# Designing an antibody Fv against a trigger factor domain

The target was the FKBP-type PPIase domain of trigger factor from Ehrlichia ruminantium.

Target sequence: GDKVVVDYQNRIKGKMLKGGDTKDLAVIVGRGLVLKDFEDQLIGMKIGESKSFPIQFPDNYGVAYLVGKSADVSVTVKNIFMMKAI

Starting Fv, with heavy (HC) and light (LC) chains each numbered sequentially: VH: QVQLQQSGPRLVRPSQTLSLTCAISGDSITSGYYGWSWIRQSPSRGLEWLGRTSVHTTSSDDYAVSVKSRITVNPDTSRNQFTLQLNSVTPEDTALYYCARDIDFVLSLGDPEPYWGQGTLVTVSS VL: QSALTQPASVSGSPGQSITISCTGTSSDIGDYEDVSWYQQHPDKAPKVLLYEVSRRASGVSSRFSGSKSGNTASLTISGLQAEDQADYHCSSYDDNKRYVFGGGTKLTVL

Predicted complex (target, then binder):
Amino acid sequence: GDKVVVDYQNRIKGKMLKGGDTKDLAVIVGRGLVLKDFEDQLIGMKIGESKSFPIQFPDNYGVAYLVGKSADVSVTVKNIFMMKAI
Amino acid sequence: QVQLQQSGPRLVRPSQTLSLTCAISGDSITSGYYGWSWIRQSPSRGLEWLGRTSVHTTSSDDYAVSVKSRITVNPDTSRNQFTLQLNSVTPEDTALYYCARDIDFVLSLGDPEPYWGQGTLVTVSS
Amino acid sequence: QSALTQPASVSGSPGQSITISCTGTSSDIGDYEDVSWYQQHPDKAPKVLLYEVSRRASGVSSRFSGSKSGNTASLTISGLQAEDQADYHCSSYDDNKRYVFGGGTKLTVL
């Protein structure tokens, strides 16, 4: 459940998606609020690290025009916060 | 069913701050990566987007250039609501004001269906 | 000046189909699938009819359909009814995900 703060870019065939360039995006890993493949890519990343990877939108994705498409995603980790359960 | 319910004063004097609240029912403001916007409508300007807050982002919210110097949009997660503050109002700020939710982050698993509040007519007058 | 261009008015008879256009740039409309349509009766808030160009919002009749060709999105209302008389707006987003709106179209049912 760590919170990872990233700068993030998202492109399909070289074209930036609307809302696909976001600074200081907070991702809580394991909460299931974003695609699991995206969460998995953030596991083990360190502050200051950058990574690029493809993400396949699943057949059941909520945004219909993205179903079956592949995005090229880039992230840079800006900060990591440990989440504690009480 | 998700509903956005607006509240706030309907009359504001010039130079004061217009403050409106949008309360969410049927879902949590933190349940997904959504944009939470304020939009207004007047006969002279039509529909005009004013600004947006994103609850999970530590970066700044975004605002229309026309109001950027006077506007703040803030989430209040403890009350499951978000607010509009528009400073230094003039009669030209008289309009119907609406709140809205749409999906903000492309990789999110949230519901892409947009929802709008019922509208609040705010008159700015002495 | 609206960012998206709609005709000021359209008219139709009960039972007919009518189409309302919404034209923008490739950036606002042509390259993306994020056009929404709204119905607004007098003194009421806009009601979301369609989003993602052609997806109906919950509870919206299948008489409302949407499409896009090039930089023009279209709302089609089939089986026109008296209650369809309203203002219709379109929206999309600019490159910064800020809403952009059309100027609205008044539909008269004759």
């Amino acid at each position: 459940g760590d919170k990872v703060v990233v700068d993030y870019q998202n492109r399909i065939k070289g074209k930036m998606l609307k809302g696909g360039d976001t600074k200081d995006l907070a991702v809580i890993v394991g909460r299931g609020l974003v695609l699991k493949d995206f969460e998995d890519q953030l596991i083990g990343m360190k502050i200051g690290e950058s990574k690029s990877f493809p993400i396949q939108f699943p057949d059941n994705y909520g945004v219909a025009y993205l179903v079956g498409k592949s995005a090229d995603v880039s992230v840079t980790v800006k900060n990591i916060f440990m989440m504690k359960a009480i | 069913q998700v509903q956005l319910q607006q509240s706030g004063p309907r009359l504001v004097r010039p130079s004061q701050t217009l403050s409106l609240t949008c309360a969410i029912s049927g879902d949590s403001i933190t349940s997904g990566y959504y944009g939470w916007s304020w939009i207004r409508q007047s006969p002279s300007r039509g529909l005009e987007w004013l600004g947006r807050t994103s609850v999970h982002t530590t970066s700044s919210d975004d605002y229309a250039v026309s109001v950027k110097s006077r506007i703040t949009v803030n989430p209040d997660t403890s009350r499951n609501q978000f607010t509009l503050q528009l400073n230094s109002v003039t009669p030209e700020d008289t309009a119907l004001y609406y709140c809205a939710r749409d999906i903000d982050f492309v990789l999110s698993l949230g519901d892409p269906e947009p929802y709008w509040g019922q509208g609040t007519l705010v008159t700015v007058s002495s | 000046q609206s960012a998206l261009t709609q005709p000021a008015s359209v008219s139709g008879s009960p039972g007919q189909s009518i189409t309302i256009s919404c034209t923008g740039t490739s950036s606002d409309i042509g390259d993306y699938e994020d056009v929404s349509w709204y119905q607004q009766h007098p003194d009421k808030a806009p009601k979301v009819l369609l989003y993602e160009v052609s997806r109906r919002a919950s509870g919206v009749s299948s008489r409302f359909s949407g499409s896009k060709s090039g930089n023009t999105a279209s709302l089609t209302i089939s089986g026109l009814q008296a209650e369809d008389q309203a203002d219709y707006h379109c929206s999309s987003y600019d490159d910064n995900k800020r809403y952009v709106f059309g100027g609205g179209t008044k539909l008269t049912v004759l």

All structures and outcomes here came from computational prediction, and none was measured.

## CDR-H2, CDR-H3 and the LC rim

The first mutant combined HC Ser59Tyr, LC Ser27Ile and LC Asp31Leu, and in a word its predicted effect was neutral. HC Tyr59 lay against target Thr22, Lys23 and Asp24 but gave up the serine's hydrogen bond to the Lys23 backbone. LC Leu31 traded a salt bridge with target Lys15 for packing and a backbone hydrogen bond, while LC Ile27 kept its backbone bond to target Lys18. These exchanges may have cancelled out. The starting design remained the incumbent, the best so far.

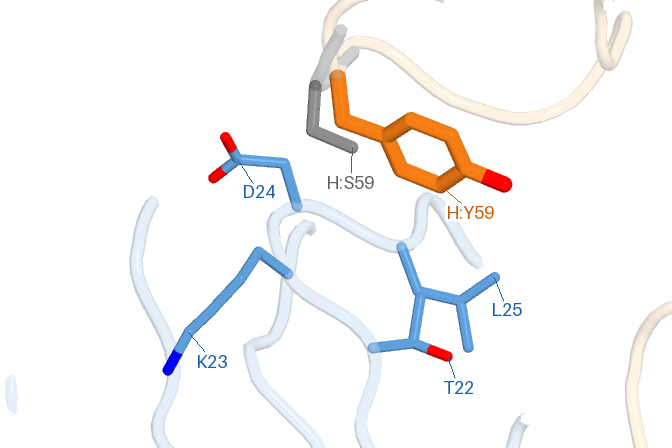
HC Ser59Tyr beside target Thr22, Lys23 and Asp24, with the old side chain gray, the new one orange and target residues blue. The close-ups each come from a single predicted structure, whose polar contacts are dashed; the text counts only contacts that most of the models share.

In the mutant carrying HC Ser54Asn, His56Tyr and Val106Pro, predicted recognition of the target was better. Where the histidine had only grazed the target, HC Tyr56 packed against target Leu33 and formed a backbone-to-backbone hydrogen bond with Ala26. HC Pro106 kept its contacts with target Leu17 and Tyr61 and exchanged Phe57 for Gly19. HC Asn54 made no lasting contact. A larger aromatic ring or a stiffer loop could each have helped, but neither was isolated. All three substitutions were carried forward.

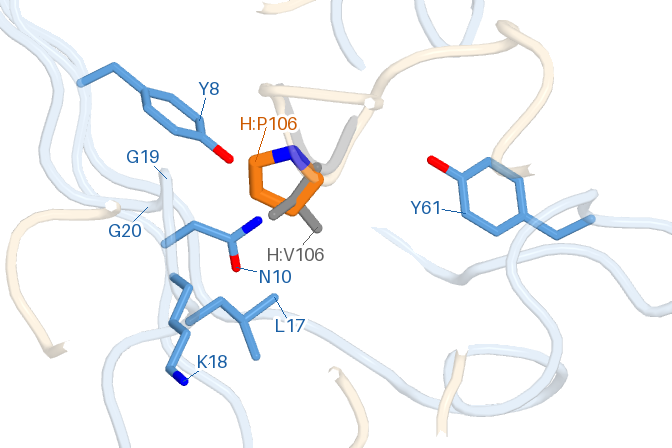
HC Val106Pro among target Tyr8, Asn10, Leu17, Gly19 and Tyr61.

Following HC Pro106Val, Ser108Ala and Leu109Pro, the target was expected to be bound less well than by the incumbent. HC Leu109 had touched target Leu33, Val34, Leu35 and Tyr61 and bonded to the Leu33 backbone. Proline, which is shorter and lacks a backbone NH, kept only Tyr61. HC Val106 moved from target Leu17 and Gly19 to Leu66, and HC Ala108 picked up target Val34. Losing the leucine was a plausible cause, though not an isolated one.

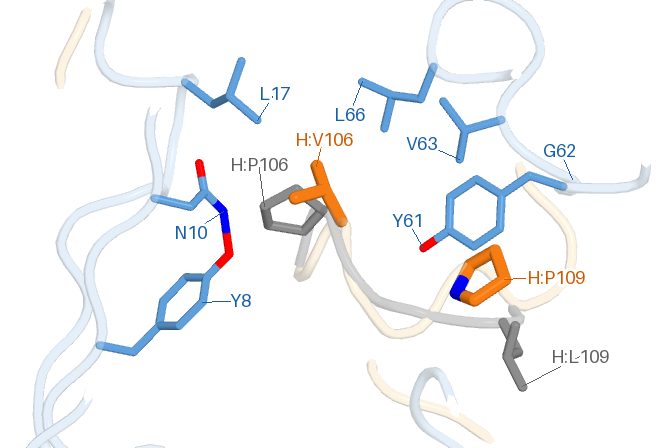
HC Pro106Val and Leu109Pro near target Leu17, Tyr61 and Leu66.

With LC Asp95Ser, predicted affinity held at the incumbent's level. Neither side chain engaged the target steadily. Elsewhere, HC Pro106 gained target Asn10 and Gly20, while LC Ser27 and Tyr93 lost their backbone bonds to target Lys18. The substitution was set aside.

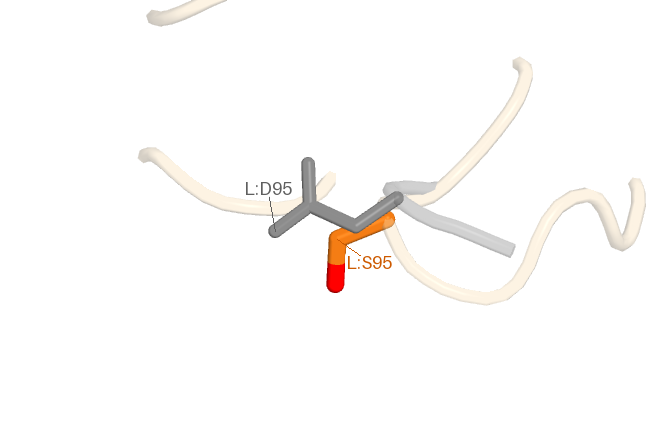
LC Asp95Ser, with no target residue near enough to draw.

## CDR-H1 and the CDR-H3 tip

The HC Tyr33Trp mutant's affinity was estimated to be lower than the incumbent's. The tyrosine had rested on target Leu25, Leu33 and Val34 while hydrogen bonding to the Ala26 backbone. Tryptophan extended the packing to target Ala26 and Val27 but lost that bond. A well-placed hydroxyl therefore seemed worth more here than extra ring surface.

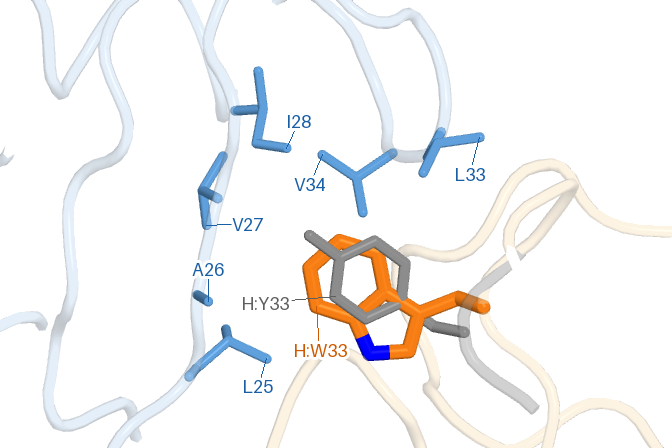
HC Tyr33Trp against target Leu25, Ala26, Leu33 and Val34.

For HC Leu107Arg with LC Asp34Gln, the computed outcome was a large loss. HC Leu107 had sat among target Tyr8, Phe38 and Phe57, and LC Asp34 had formed a salt bridge with target Lys18. The mutant could not be placed reliably on the target, so its contacts were unknown. Pushing a charge into a hydrophobic pocket, removing the lysine's partner, or both could have been responsible.

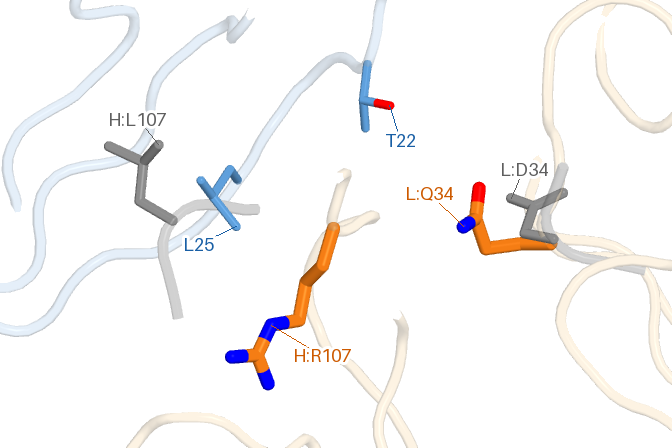
HC Leu107Arg and LC Asp34Gln with target Thr22 and Leu25, the old binder overlaid on the new pose.

Summed up briefly, the prediction for HC Ser108Pro with Leu109Pro was far worse. HC Pro108 kept the backbone bond to target Tyr61 and added Val63 and Leu66, but HC Pro109 retained only packing against target Leu33. HC Phe105 also came away from target Tyr8, Leu25 and Val34, suggesting that the adjacent prolines had reshaped the loop.

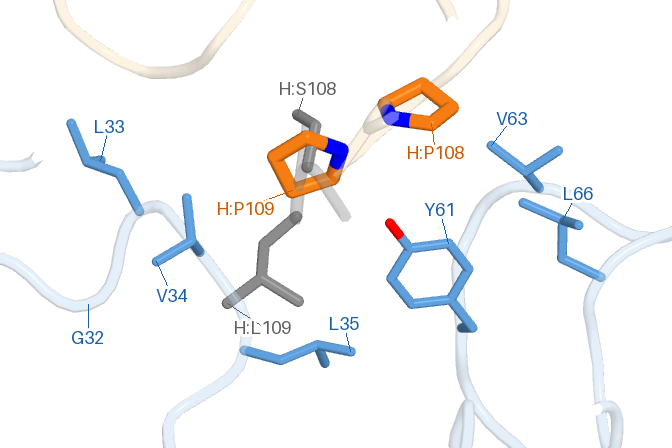
HC Ser108Pro and Leu109Pro near target Leu33, Val34, Leu35 and Tyr61.

## Around target Lys18 and Tyr61

In the LC Asp94Gln mutant, modelled recognition of the target improved. The aspartate had only brushed target Lys18, and the glutamine made no steady contact, so the benefit appeared indirect. Target Lys18 lost its bonds to the LC Ser27 and Tyr93 backbones, gaining a salt bridge with HC Asp102 and a bond to the HC Ile103 backbone. Removing a competing negative charge may have freed the lysine for these partners. This mutant became the incumbent.

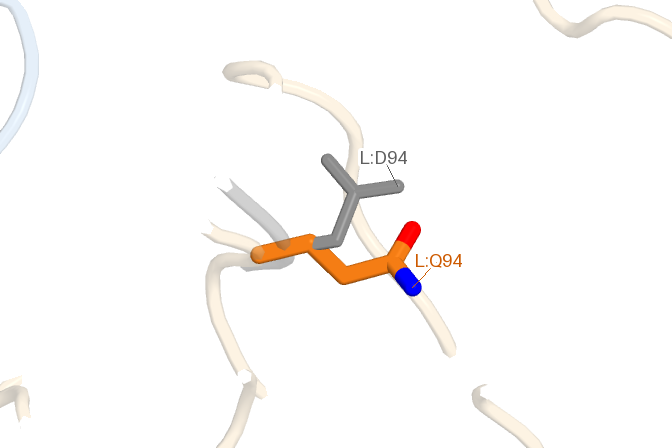
LC Asp94Gln, with no target residue near enough to draw.

After HC Phe105His, HC Ser108Thr and LC Glu33Asp, the prediction was that the target would probably be bound less well. HC Phe105 had lain against target Tyr8, Leu25, Val34 and Phe38, whereas the more polar histidine turned to hydrogen bond with Gly19 and Thr22. The other substituted residues kept their contacts, so the vacated hydrophobic patch was the likeliest explanation.

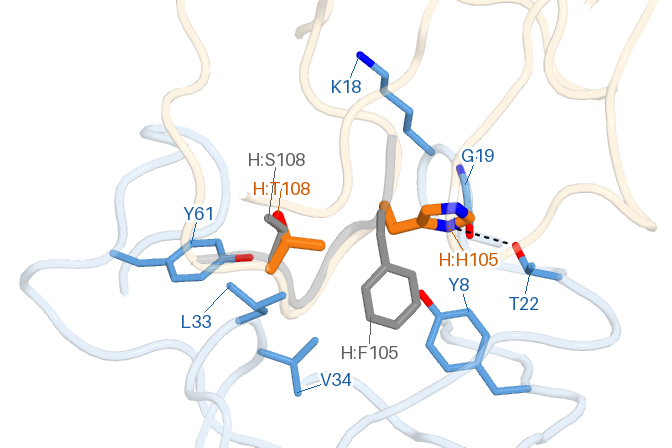
HC Phe105His and Ser108Thr near target Tyr8, Gly19, Thr22, Val34 and Tyr61.

With HC Ser108Pro alone, predicted affinity fell far below the incumbent's. Its backbone bond to target Tyr61 survived, but HC Asp102 and Ile103 let go of target Lys18, and HC Phe105 left target Tyr8 for Lys18 and Val63. In this sequence context, proline's restricted backbone apparently displaced other parts of the loop.

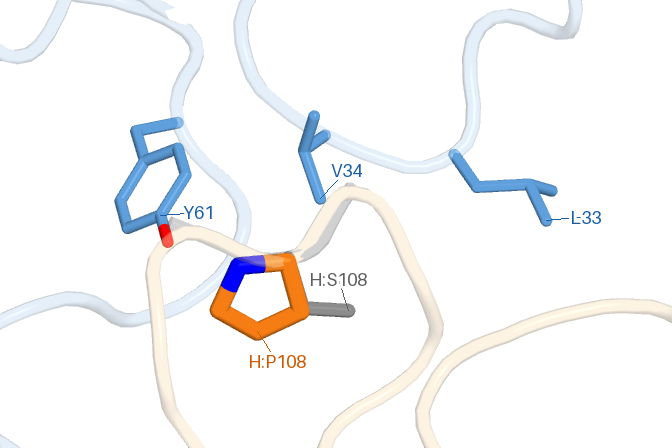
HC Ser108Pro beside target Leu33, Val34 and Tyr61.

The HC Tyr33Val and Gly110Trp mutant was estimated to have much lower affinity than the incumbent. HC Val33 scarcely reached target Leu25, Leu33 and Val34 and lost the bond to Ala26. HC Trp110 offered little in return, only skimming target Asn60, Tyr61 and Gly62, while neighbouring HC Leu109 lost target Tyr61. Either substitution could have done the damage.

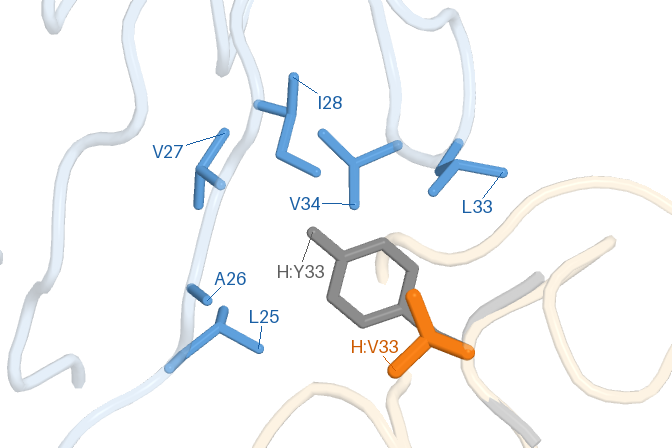
HC Tyr33Val facing target Leu25, Ala26, Leu33 and Val34.

## The edges of CDR-L1 and CDR-L3

For LC Asp28Asn with Arg98Tyr, the computed outcome was a wash. Neither position held the target before or after. Nearby, LC Asn96 took over from LC Tyr93 in bonding to the target Gly19 backbone, and LC Lys97 lost its bond to target Asp21. The incumbent stayed.

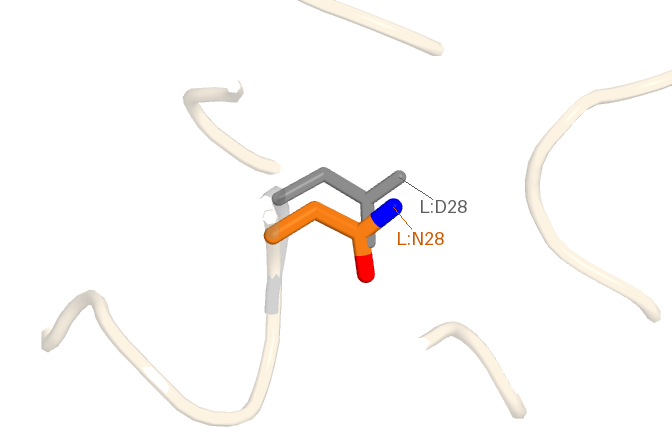
LC Asp28Asn, with no target residue near enough to draw.

For LC Asp28Asn with Asp95Ser, the prediction in a word was better. Neither position had a steady target contact, and the only difference, LC Tyr32 leaving target Leu17, did not explain the gain. Each substitution had already appeared in a neutral mutant, so removing both negative charges together may have mattered. Both were carried forward.

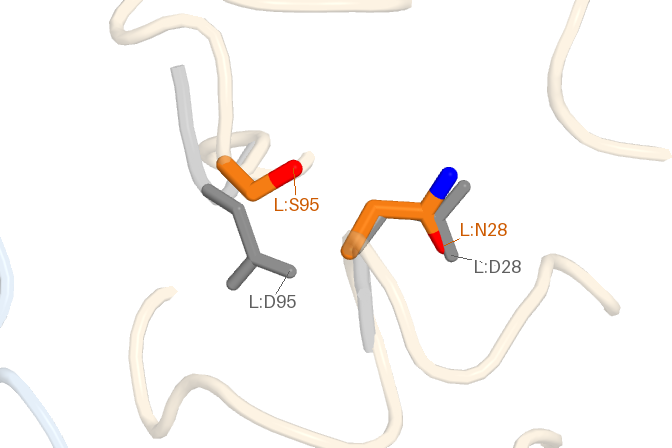
LC Asp28Asn and Asp95Ser, with no target residue near enough to draw.

## CDR-H3 and CDR-H1 on the hydrophobic face

In the mutant with HC Pro106Ile, Pro112Gly and Pro114Thr, predicted recognition was poorer. HC Pro106 had nestled against target Tyr8, Asn10, Leu17, Gly19 and Gly20. Of these, isoleucine kept only Leu17, reaching instead to Lys18, Phe57 and Leu66. HC Gly112 largely surrendered the packing against target Gly62 and Val63, and HC position 114 stayed out of contact. Removing the prolines may also have loosened the loop.

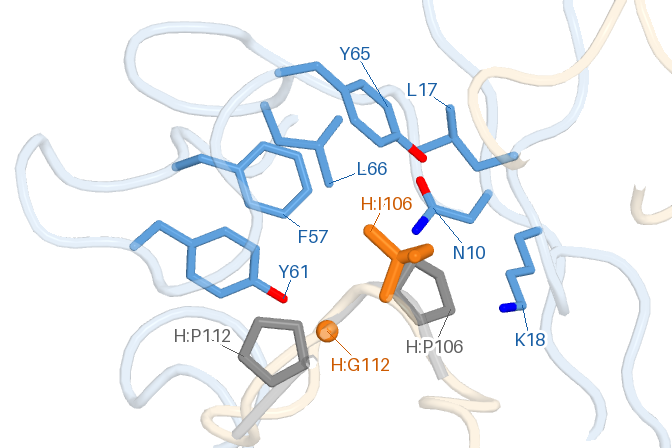
HC Pro106Ile and Pro112Gly with target Leu17, Phe57, Tyr61 and Leu66.

Following HC Tyr33Phe and Leu109Pro, the target was expected to be bound more weakly than by the incumbent. Lacking the hydroxyl, HC Phe33 lost the bond to target Ala26, although it still covered Leu25, Leu33 and Val34. HC Pro109 lost the backbone bond to target Leu33 and touched only Val34. Both losses echoed earlier mutants, but their costs could not be separated.

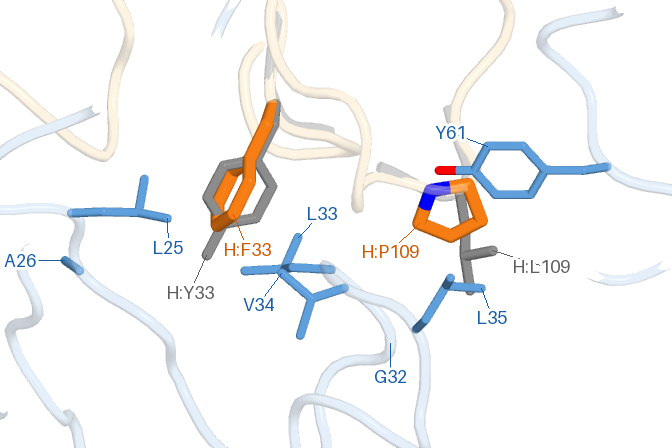
HC Tyr33Phe and Leu109Pro near target Ala26, Leu33, Val34 and Tyr61.

With HC Phe105Trp and Ser108Tyr, modelled affinity decreased. Both larger residues kept the old contacts, with HC Trp105 adding target Phe38 and HC Tyr108 adding target Leu33. However, HC Tyr56 lost target Leu33, HC Pro106 lost target Tyr8, and the salt bridge from HC Asp102 to target Lys18 broke. The added bulk seemed to come at other residues' expense.

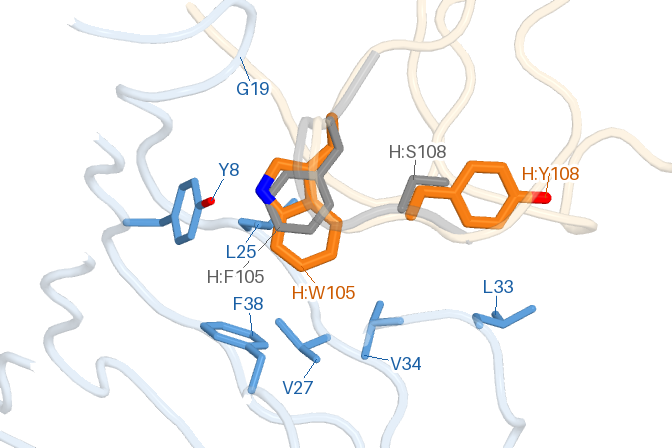
HC Phe105Trp and Ser108Tyr among target Tyr8, Leu25, Leu33, Val34 and Phe38.

The mutant combining HC Pro106Val, HC Ser108Pro and LC Glu33Asp had an estimated affinity close to the incumbent's. HC Val106 made backbone bonds to target Tyr8 and Lys18 in place of Tyr61. HC Pro108 kept target Tyr61 and added Val34, and LC Asp33 stayed on target Tyr65. Since HC Ser108Pro alone had been so costly, the loop may have tolerated proline at 106 or 108 but not both, although the LC also differed between those mutants. The incumbent was retained.

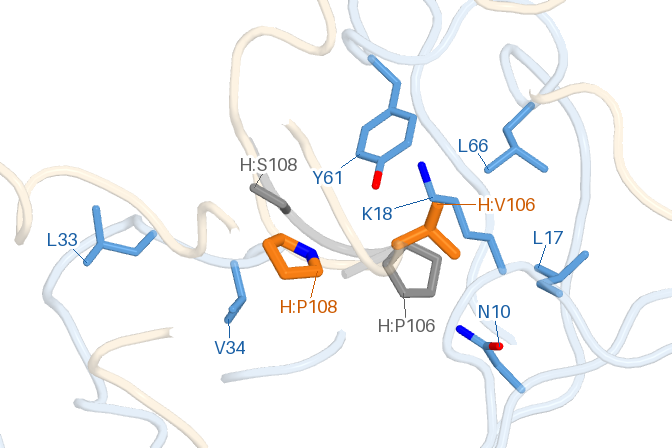
HC Pro106Val and Ser108Pro near target Leu17, Lys18, Val34 and Tyr61.

For HC Thr30Ser, Gly32Asn and Pro106Ile, the computed outcome against the incumbent was a loss. Marginal contacts firmed up, as HC Ser30 made a backbone bond to target Arg31 and HC Asn32 settled against target Leu33. Yet HC Tyr56 lost that same leucine, and HC Ile106 again gave up target Tyr8, Asn10, Gly19 and Gly20. Those losses plausibly outweighed the gains.

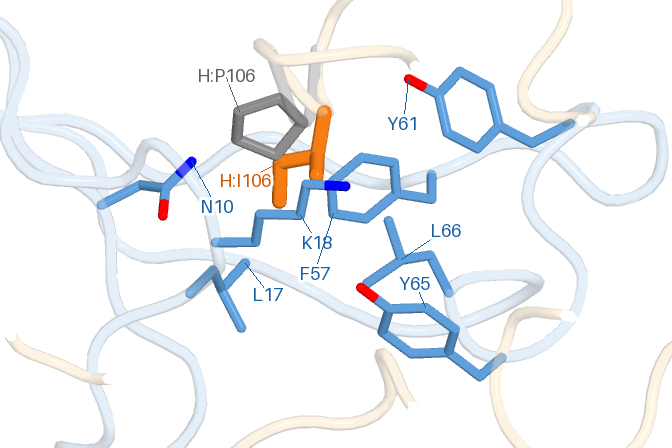
HC Pro106Ile among target Asn10, Leu17, Tyr61 and Leu66.

## The whole interface

The best design carried HC Ser54Asn, His56Tyr and Val106Pro with LC Asp28Asn, Asp94Gln and Asp95Ser. It was predicted to bind far better than the starting Fv, and its interface was modelled with confidence.

Its sequence was: VH: QVQLQQSGPRLVRPSQTLSLTCAISGDSITSGYYGWSWIRQSPSRGLEWLGRTNVYTTSSDDYAVSVKSRITVNPDTSRNQFTLQLNSVTPEDTALYYCARDIDFPLSLGDPEPYWGQGTLVTVSS VL: QSALTQPASVSGSPGQSITISCTGTSSNIGDYEDVSWYQQHPDKAPKVLLYEVSRRASGVSSRFSGSKSGNTASLTISGLQAEDQADYHCSSYQSNKRYVFGGGTKLTVL

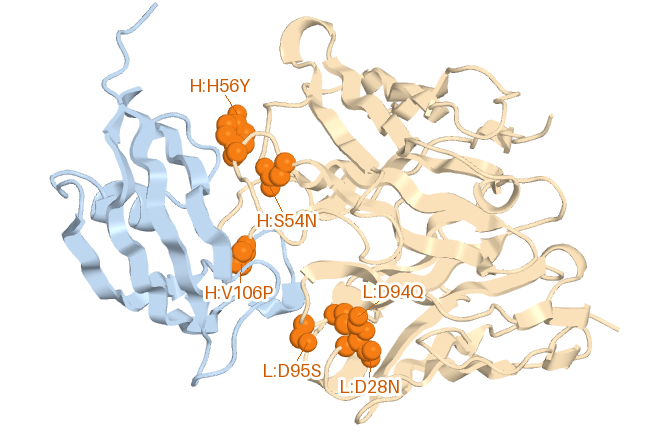
The final complex, with the target pale blue, the binder pale orange and side chains that differ from the start as orange spheres.

The predictions favored a hydrophobic CDR-H3 tip, with HC Phe105 on target Tyr8, Leu25 and Val34, HC Leu107 among target Tyr8, Phe38 and Phe57, and HC Leu109 along target Leu33 to Leu35. Both leucines also paired with the target backbone. Between these anchors, compact HC Pro106 and small HC Ser108 fitted well, although a mutant with valine and proline there did about as well. Tyrosines at HC 33 and 56 combined packing against target Leu33 with hydrogen bonds to the Ala26 backbone.

Around that core, the favored design met target Lys18 with HC Asp102 and LC Asp34, and target Lys15 with LC Asp31. HC Pro112 and LC Glu33, Glu52 and Arg55 covered target Gly62 to Tyr65. Neutral polar residues were preferred to aspartate at LC 94 and, jointly, at LC 28 and 95, none of which held the target directly.

The predictions disfavored replacing HC Tyr33 and placing prolines at both HC 106 and 108. With the caution that they were only tested alongside other substitutions, the other choices to avoid were histidine or tryptophan at HC 105, isoleucine at HC 106, arginine at HC 107 and proline at HC 109.